The site posed a mixed chemical problem. Its helices carried many carboxylates, which are costly to bury without polar partners, interspersed with basic side chains and nonpolar patches. It belonged to the control of competence regulator ComK, YlbF/YmcA, from Brotaphodocola catenula, and the binder was a nanobody of 126 residues. All structures and binding effects described here were computed, and none was tested experimentally.

The target sequence, possibly a single domain of the protein, was: MKREHSGEIGRRMYPVMQRFRERARAEFVLLQPKLREEMEEAAKASDHYAQLRLELDQRHCIDEMIEKITSAYECELNWTYMAGILDCLRFLEETDGGDFI

The starting nanobody was: QVQLVESGGGLVQAGGSLRLSCAASGRTHSIDITGWFRQAPGKEREIVGAISRSGSNTYYADSVRGRVTISRDYAQNTVYLQMNSLKPEDTAVYYCAALRFVLLLLFFSRGNADYWGQGTQVTVSS

Structure prediction before any mutation:
Amino acid sequence: MKREHSGEIGRRMYPVMQRFRERARAEFVLLQPKLREEMEEAAKASDHYAQLRLELDQRHCIDEMIEKITSAYECELNWTYMAGILDCLRFLEETDGGDFI
Amino acid sequence: QVQLVESGGGLVQAGGSLRLSCAASGRTHSIDITGWFRQAPGKEREIVGAISRSGSNTYYADSVRGRVTISRDYAQNTVYLQMNSLKPEDTAVYYCAALRFVLLLLFFSRGNADYWGQGTQVTVSS
């Protein structure tokens, strides 16, 4: 039904959604203690990767894979952020003001 | 846990060229973005450019586009900023910076980085 319009809106909104998600990361997400724990575990995993005896071209290949996976995940996170905004708007529309405190 | 050390700054005449180096040591394999910022006296620090982990993605500020190139040397774990056609307006302290775990170039460009170097002075005389 709105698949054609959603695709066009998504293309124009993508850079804006990325900026909004980046602001939310700086102001809220990075403050979460659980995220810091997960980042330290990722850093430990990166230490193990660094210790592998790899040829330079193998290292480049793996780093490119890591970068592509990171890029795909960040794309999903940007859209997930937008989905969260839409969910919030639905909740507000379904609330008739009596729940506003 | 990551140390960034800049070098290569100095005095250069307008129209000249300079190459800055940023050597990284420590837990560097979690870094996904490395880049350069500069701060002129009395001004806010601003992005110059950035490069991704693999080197496949680069970003350059409009004020320097076409005049600078960011590259990396995997063997030496070093990121370079080659600056050409230098202008007096390029006079600033140049800082290397790095960000872990995310490829958020716009977030980085606003100065959001995990590690910063000490800075190196570049002075362009007219």

Residues are numbered sequentially along each chain, without an antibody numbering scheme. Each round made replacements in the best binder so far, the incumbent, and was judged against it.

With Arg27Glu in CDR1, the binder's hold on the target was predicted to loosen. Arg27 had formed salt bridges with target Glu40 and Asp47, whereas the variant could not be placed reliably. A negative charge facing those carboxylates probably turned attraction into repulsion.

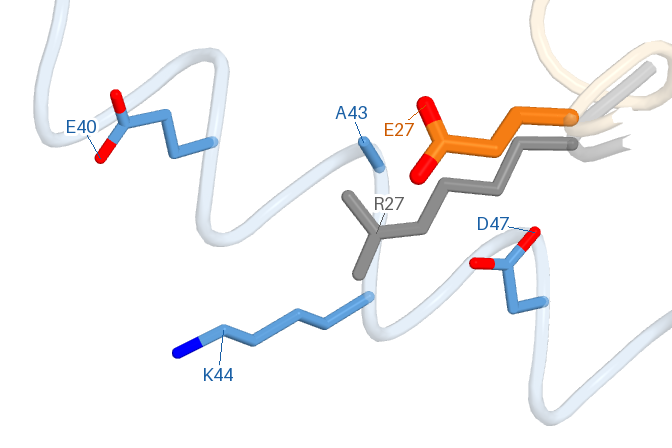
Arg27Glu near target Glu40 and Asp47, with the old side chain gray, the new one orange and target residues blue. Throughout, dashed lines are the polar contacts of just the one model drawn; the text goes by what most predictions agree on, which may be fewer bonds.

The modeled effect of Ser56Gln, in CDR2, was to reduce engagement. The serine had hydrogen-bonded to target Glu64. Glutamine can also donate hydrogen bonds, but no dependable arrangement emerged to show why it fared worse.

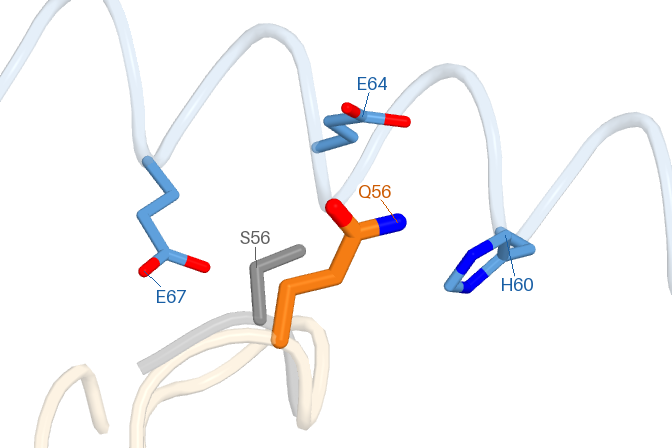
Ser56Gln beside target His60, Glu64 and Glu67.

Under Leu106Ser + Arg110Lys, both in CDR3, predicted binding was better, and this variant became the incumbent. Leu106 had only grazed target Glu22, whereas serine hydrogen-bonded to it. Lys110 kept the salt bridge to Glu22 without the arginine's close approach to the like charge of target Arg19. Either change could have helped.

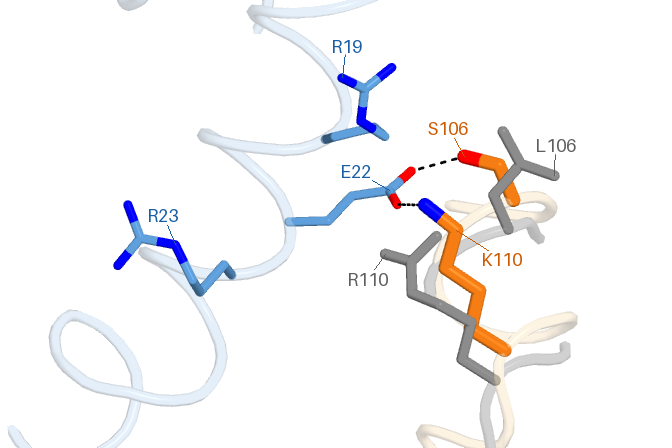
Leu106Ser + Arg110Lys near target Arg19, Glu22 and Arg23.

The reversion Ser106Leu gave a binder predicted to be far looser than the incumbent. It removed the hydroxyl that had bonded to target Glu22, and the complex became uncertain. Serine thus appeared to matter, at least alongside Lys110.

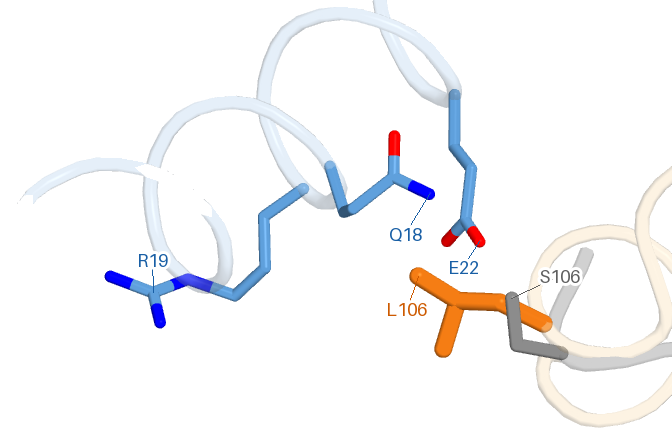
Ser106Leu laid onto the earlier design's pose, near target Gln18, Arg19 and Glu22.

Under His29Glu + Ser56Tyr, computed affinity fell sharply. His29 in CDR1 had rested against target Tyr49 and Ala50, and Ser56 had bonded to target Glu64. The variant had no trustworthy placement. Added negative charge on an acidic surface was a plausible cause, but the replacements were not separated.

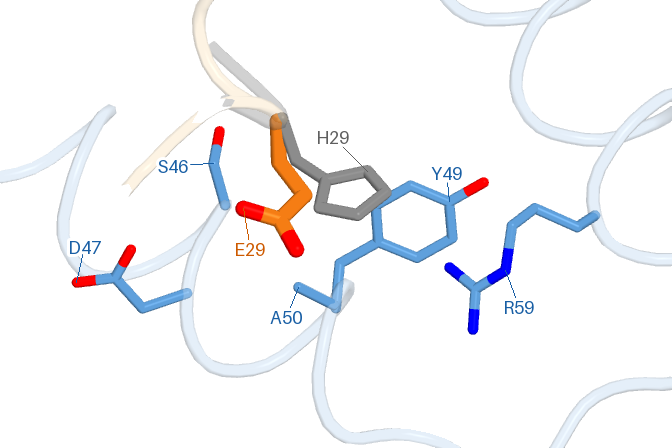
His29Glu laid onto the earlier design's pose, near target Asp47, Tyr49 and Ala50.

Predicted affinity after His29Ile + Arg53His stood far below that of the incumbent. Besides changing the contact with target Tyr49 and Ala50, this pair removed a CDR2 arginine that had lain along target Ile66 and formed a salt bridge with Asp63. Histidine, shorter and mostly neutral, would be a poor substitute, although no reliable complex was obtained to show this.

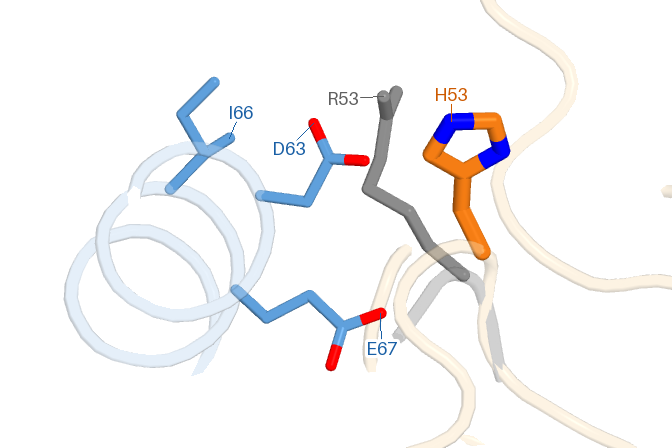
Arg53His beside target Asp63, Ile66 and Glu67.

With Asp32Asn + Phe101Gln, the binder's hold was expected to loosen greatly. Asp32 in CDR1 had only brushed target Ile66 and Thr70, while Phe101 in CDR3 had covered target Met39, Ala42 and Ala43. The variant's position was unresolved. A polar amide would suit that nonpolar patch poorly, making Phe101Gln the likelier, though unproven, cause.

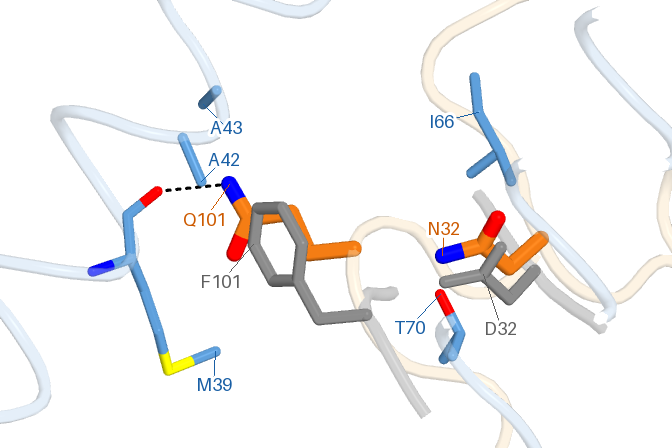
Asp32Asn + Phe101Gln with target Met39, Ala42, Ala43, Ile66 and Thr70.

His29Tyr + Asp32Tyr reduced modeled engagement. Tyr32 hydrogen-bonded to target Asp47 and met target Ala50, but Tyr29 found no lasting partner. The binder shifted, and Arg27 lost its contacts with target Glu40, Ala43 and Asp47. New hydrogen bonds elsewhere, including one from Arg53 to target Ser46, apparently did not compensate.

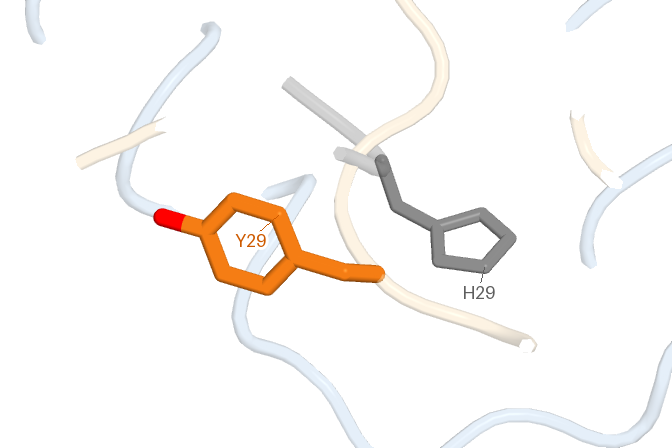
His29Tyr, with the old binder laid onto the new pose and no target residue close enough to be drawn.

Under Ser52Gly in CDR2, predicted binding was better, and the variant became the incumbent. Glycine gave up a hydrogen bond to target Glu67, but the binder moved: His29 bonded to target Asp63, Ser30 met target Ser46, and Arg27 reached target Gln51 while losing its bridge to Glu40. Removing the side chain may have let the loops settle more favorably.

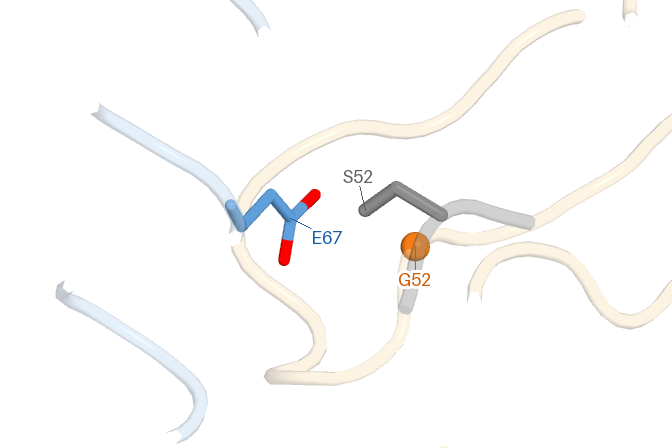
Ser52Gly beside target Glu67.

His29Glu, now alone, left the binder far looser by prediction. Glutamate still lay against target Ala50 and Arg59 but lost the hydrogen bond to Asp63, and the new contacts of binder Arg27 and Ser30 disappeared. A carboxylate cannot ordinarily donate that bond and would be expected to repel Asp63.

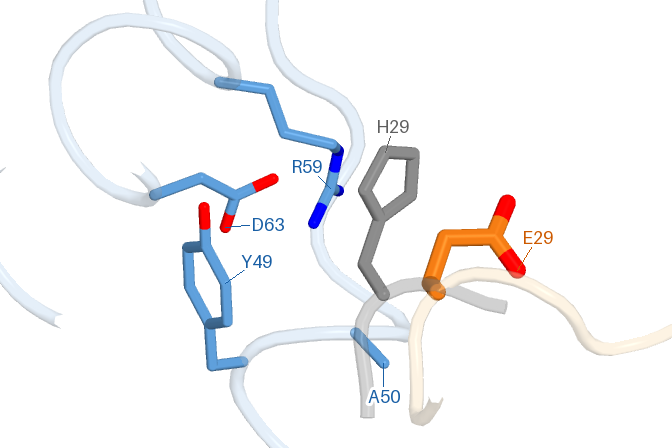
His29Glu among target Tyr49, Ala50, Arg59 and Asp63.

Under Ser56Arg + Arg100Asp, computed affinity dropped steeply. Ser56 had bonded to target Glu64, and Arg100 in CDR3 had made only glancing contact with target Ala43. No credible complex remained, and these contacts did not explain the loss, although reversing a charge on the binder could have acted at a distance.

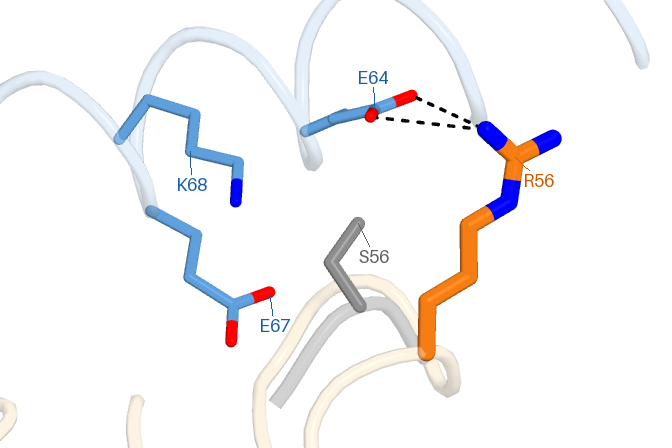
Ser56Arg near target Glu64, Glu67 and Lys68.

Predicted affinity after His29Asp stood far below the incumbent's. The histidine had touched target Ala50 and Arg59 and bonded to Asp63, whereas the variant could not be positioned with confidence. As with glutamate, an acid seemed ill suited to this neighborhood.

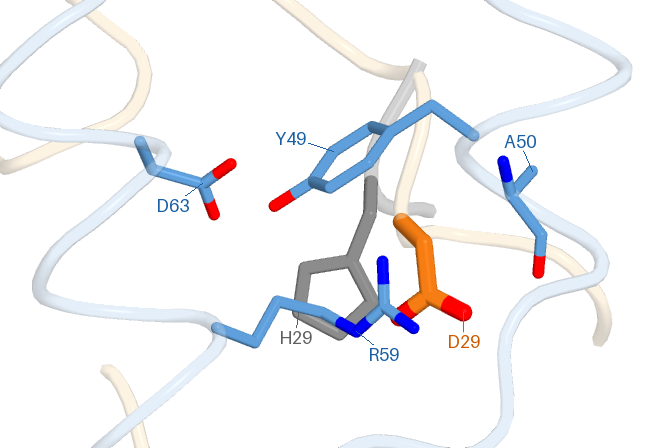
His29Asp near target Tyr49, Ala50, Arg59 and Asp63.

With Leu104Tyr in CDR3, the hold was expected to remain about the same, and the incumbent was retained. Leucine had sat against target Leu30 and Met39; tyrosine kept Leu30 and exchanged Met39 for Arg25. Binder Leu103 gained target Leu35, but the Arg27 bridge to target Asp47 and the His29 bond to target Asp63 were lost, so gains and losses may have canceled.

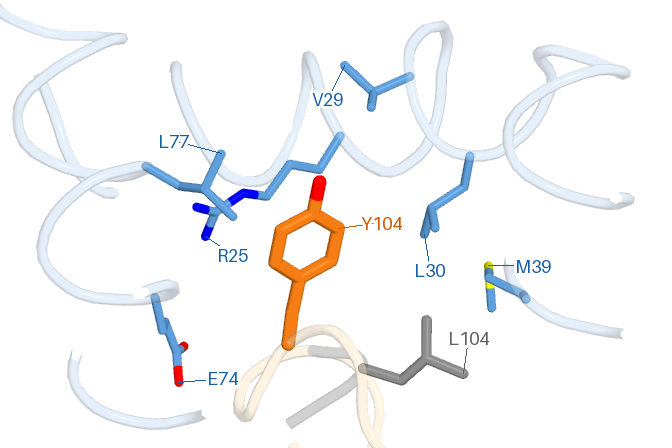
Leu104Tyr among target Arg25, Leu30 and Met39.

Ser54Ala + Ser56Tyr improved modeled engagement and was carried forward. Both serines surrendered hydrogen bonds to target Glu64, but Ala54 stayed against target Asp63 and Glu64, and Tyr56 spread across target His5, Glu67, Lys68 and Ser71. The CDR2 backbone bonded to Glu67 from residues 53 through 56, and framework Arg65 gained a salt bridge with target Glu4. The broader contact probably helped, though neither replacement was isolated. Tyr56 had earlier accompanied a large predicted loss, which now seemed more attributable to His29Glu.

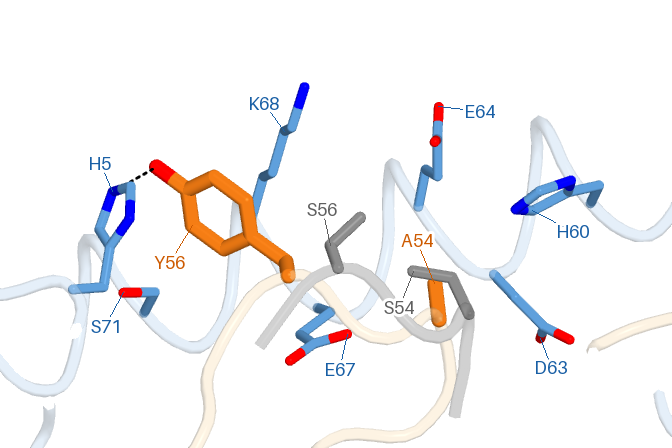
Ser54Ala + Ser56Tyr with target His5, Asp63, Glu64, Glu67, Lys68 and Ser71.

Under Phe107Tyr in CDR3, predicted binding was worse. Phenylalanine had lain on target Ala26 and Leu30, whereas tyrosine hydrogen-bonded to target Glu22 and Arg25. The binder shifted, restoring the Arg27 bridge to target Glu40 but parting His29 from target Arg59 and Asp63. The hydroxyl may have drawn the ring off its nonpolar seat at a cost to CDR1.

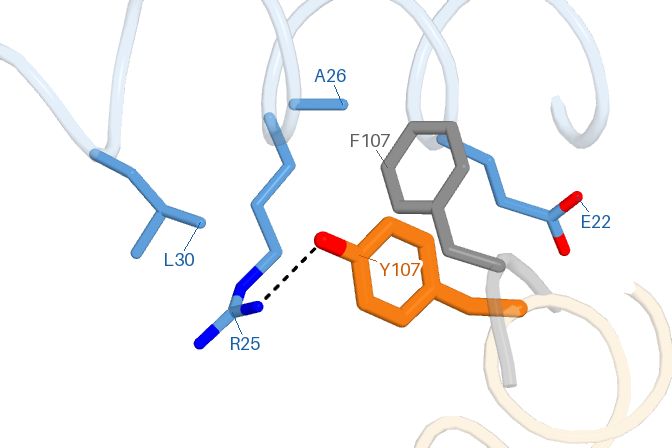
Phe107Tyr, with the old binder laid onto the new pose, near target Glu22, Arg25, Ala26 and Leu30.

Val102Tyr + Leu104Ile, both in CDR3, gave a binder predicted to be looser. Tyr102 met target Thr70 just as valine had, while Ile104 kept target Met39 but lost Leu30. The His29 bond to target Asp63 also vanished, as did the contacts of Ser30 with target Ser46 and of framework Ile47 with target Met1. The altered shapes may have fitted less closely.

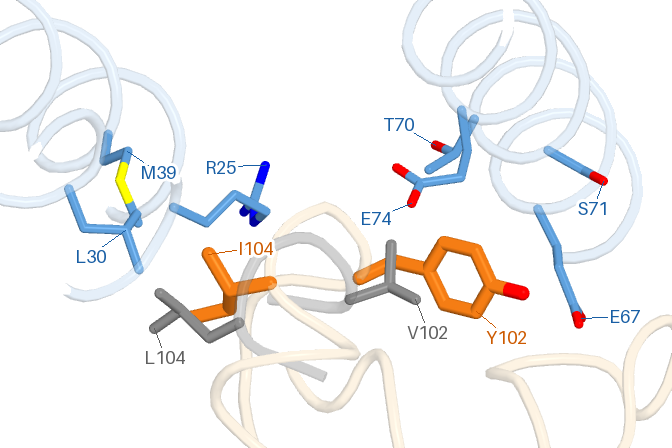
Val102Tyr + Leu104Ile near target Leu30, Met39 and Thr70.

Under Arg27His + Leu104Tyr, computed affinity went down. Arg27 had reached target Gln51, but histidine made no persistent contact. Tyr104 again traded target Met39 for Arg25, and binder His29, Ser30 and Ile47 lost the same interactions as in the previous round. Because Leu104Tyr alone had been roughly neutral, Arg27His was the likelier cause, although the incumbent had since changed.

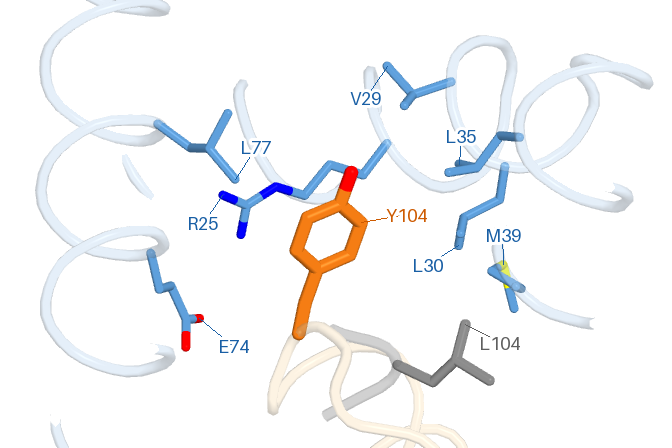
Leu104Tyr among target Arg25, Leu30, Leu35 and Met39.

The best design overall carried Ser52Gly + Ser54Ala + Ser56Tyr + Leu106Ser + Arg110Lys. It was predicted to bind far better than the starting nanobody, with moderate confidence in its modeled interface.

Its sequence was: QVQLVESGGGLVQAGGSLRLSCAASGRTHSIDITGWFRQAPGKEREIVGAIGRAGYNTYYADSVRGRVTISRDYAQNTVYLQMNSLKPEDTAVYYCAALRFVLLLSFFSKGNADYWGQGTQVTVSS

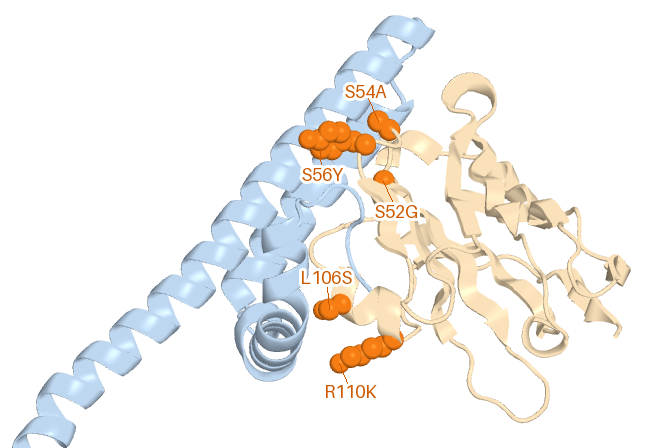
The whole final complex, with the target pale blue, the binder pale orange and the side chains that differ from the start as orange spheres.

Taken together, the predictions favored hydrogen-bond donors and positive charge opposite the target's acidic helix. Target Asp63 was served by binder His29, Arg53 and framework Tyr74, and target Glu67 by the CDR2 backbone. In that loop, small residues at 52 and 54 were favored together with tyrosine at 56, while the adjoining strand and framework engaged the target's amino terminus. In CDR3, the models favored nonpolar side chains: Phe101 over target Met39, Ala42 and Ala43, leucines at 103 and 104 against target Leu30 and Met39, and Phe107 over target Ala26 and Leu30. Near target Glu22 they preferred serine at 106, in combination with Lys110, and in CDR1 they preferred to keep Arg27.

The clearest changes to avoid were acids at binder positions 27 and 29, glutamine at 56, tyrosine at 107 and a return to leucine at 106. Evidence against replacing Arg53 or Phe101 came only from paired replacements. An added hydrogen bond did not guarantee a predicted gain, and local changes were best judged by their effect on the whole interface.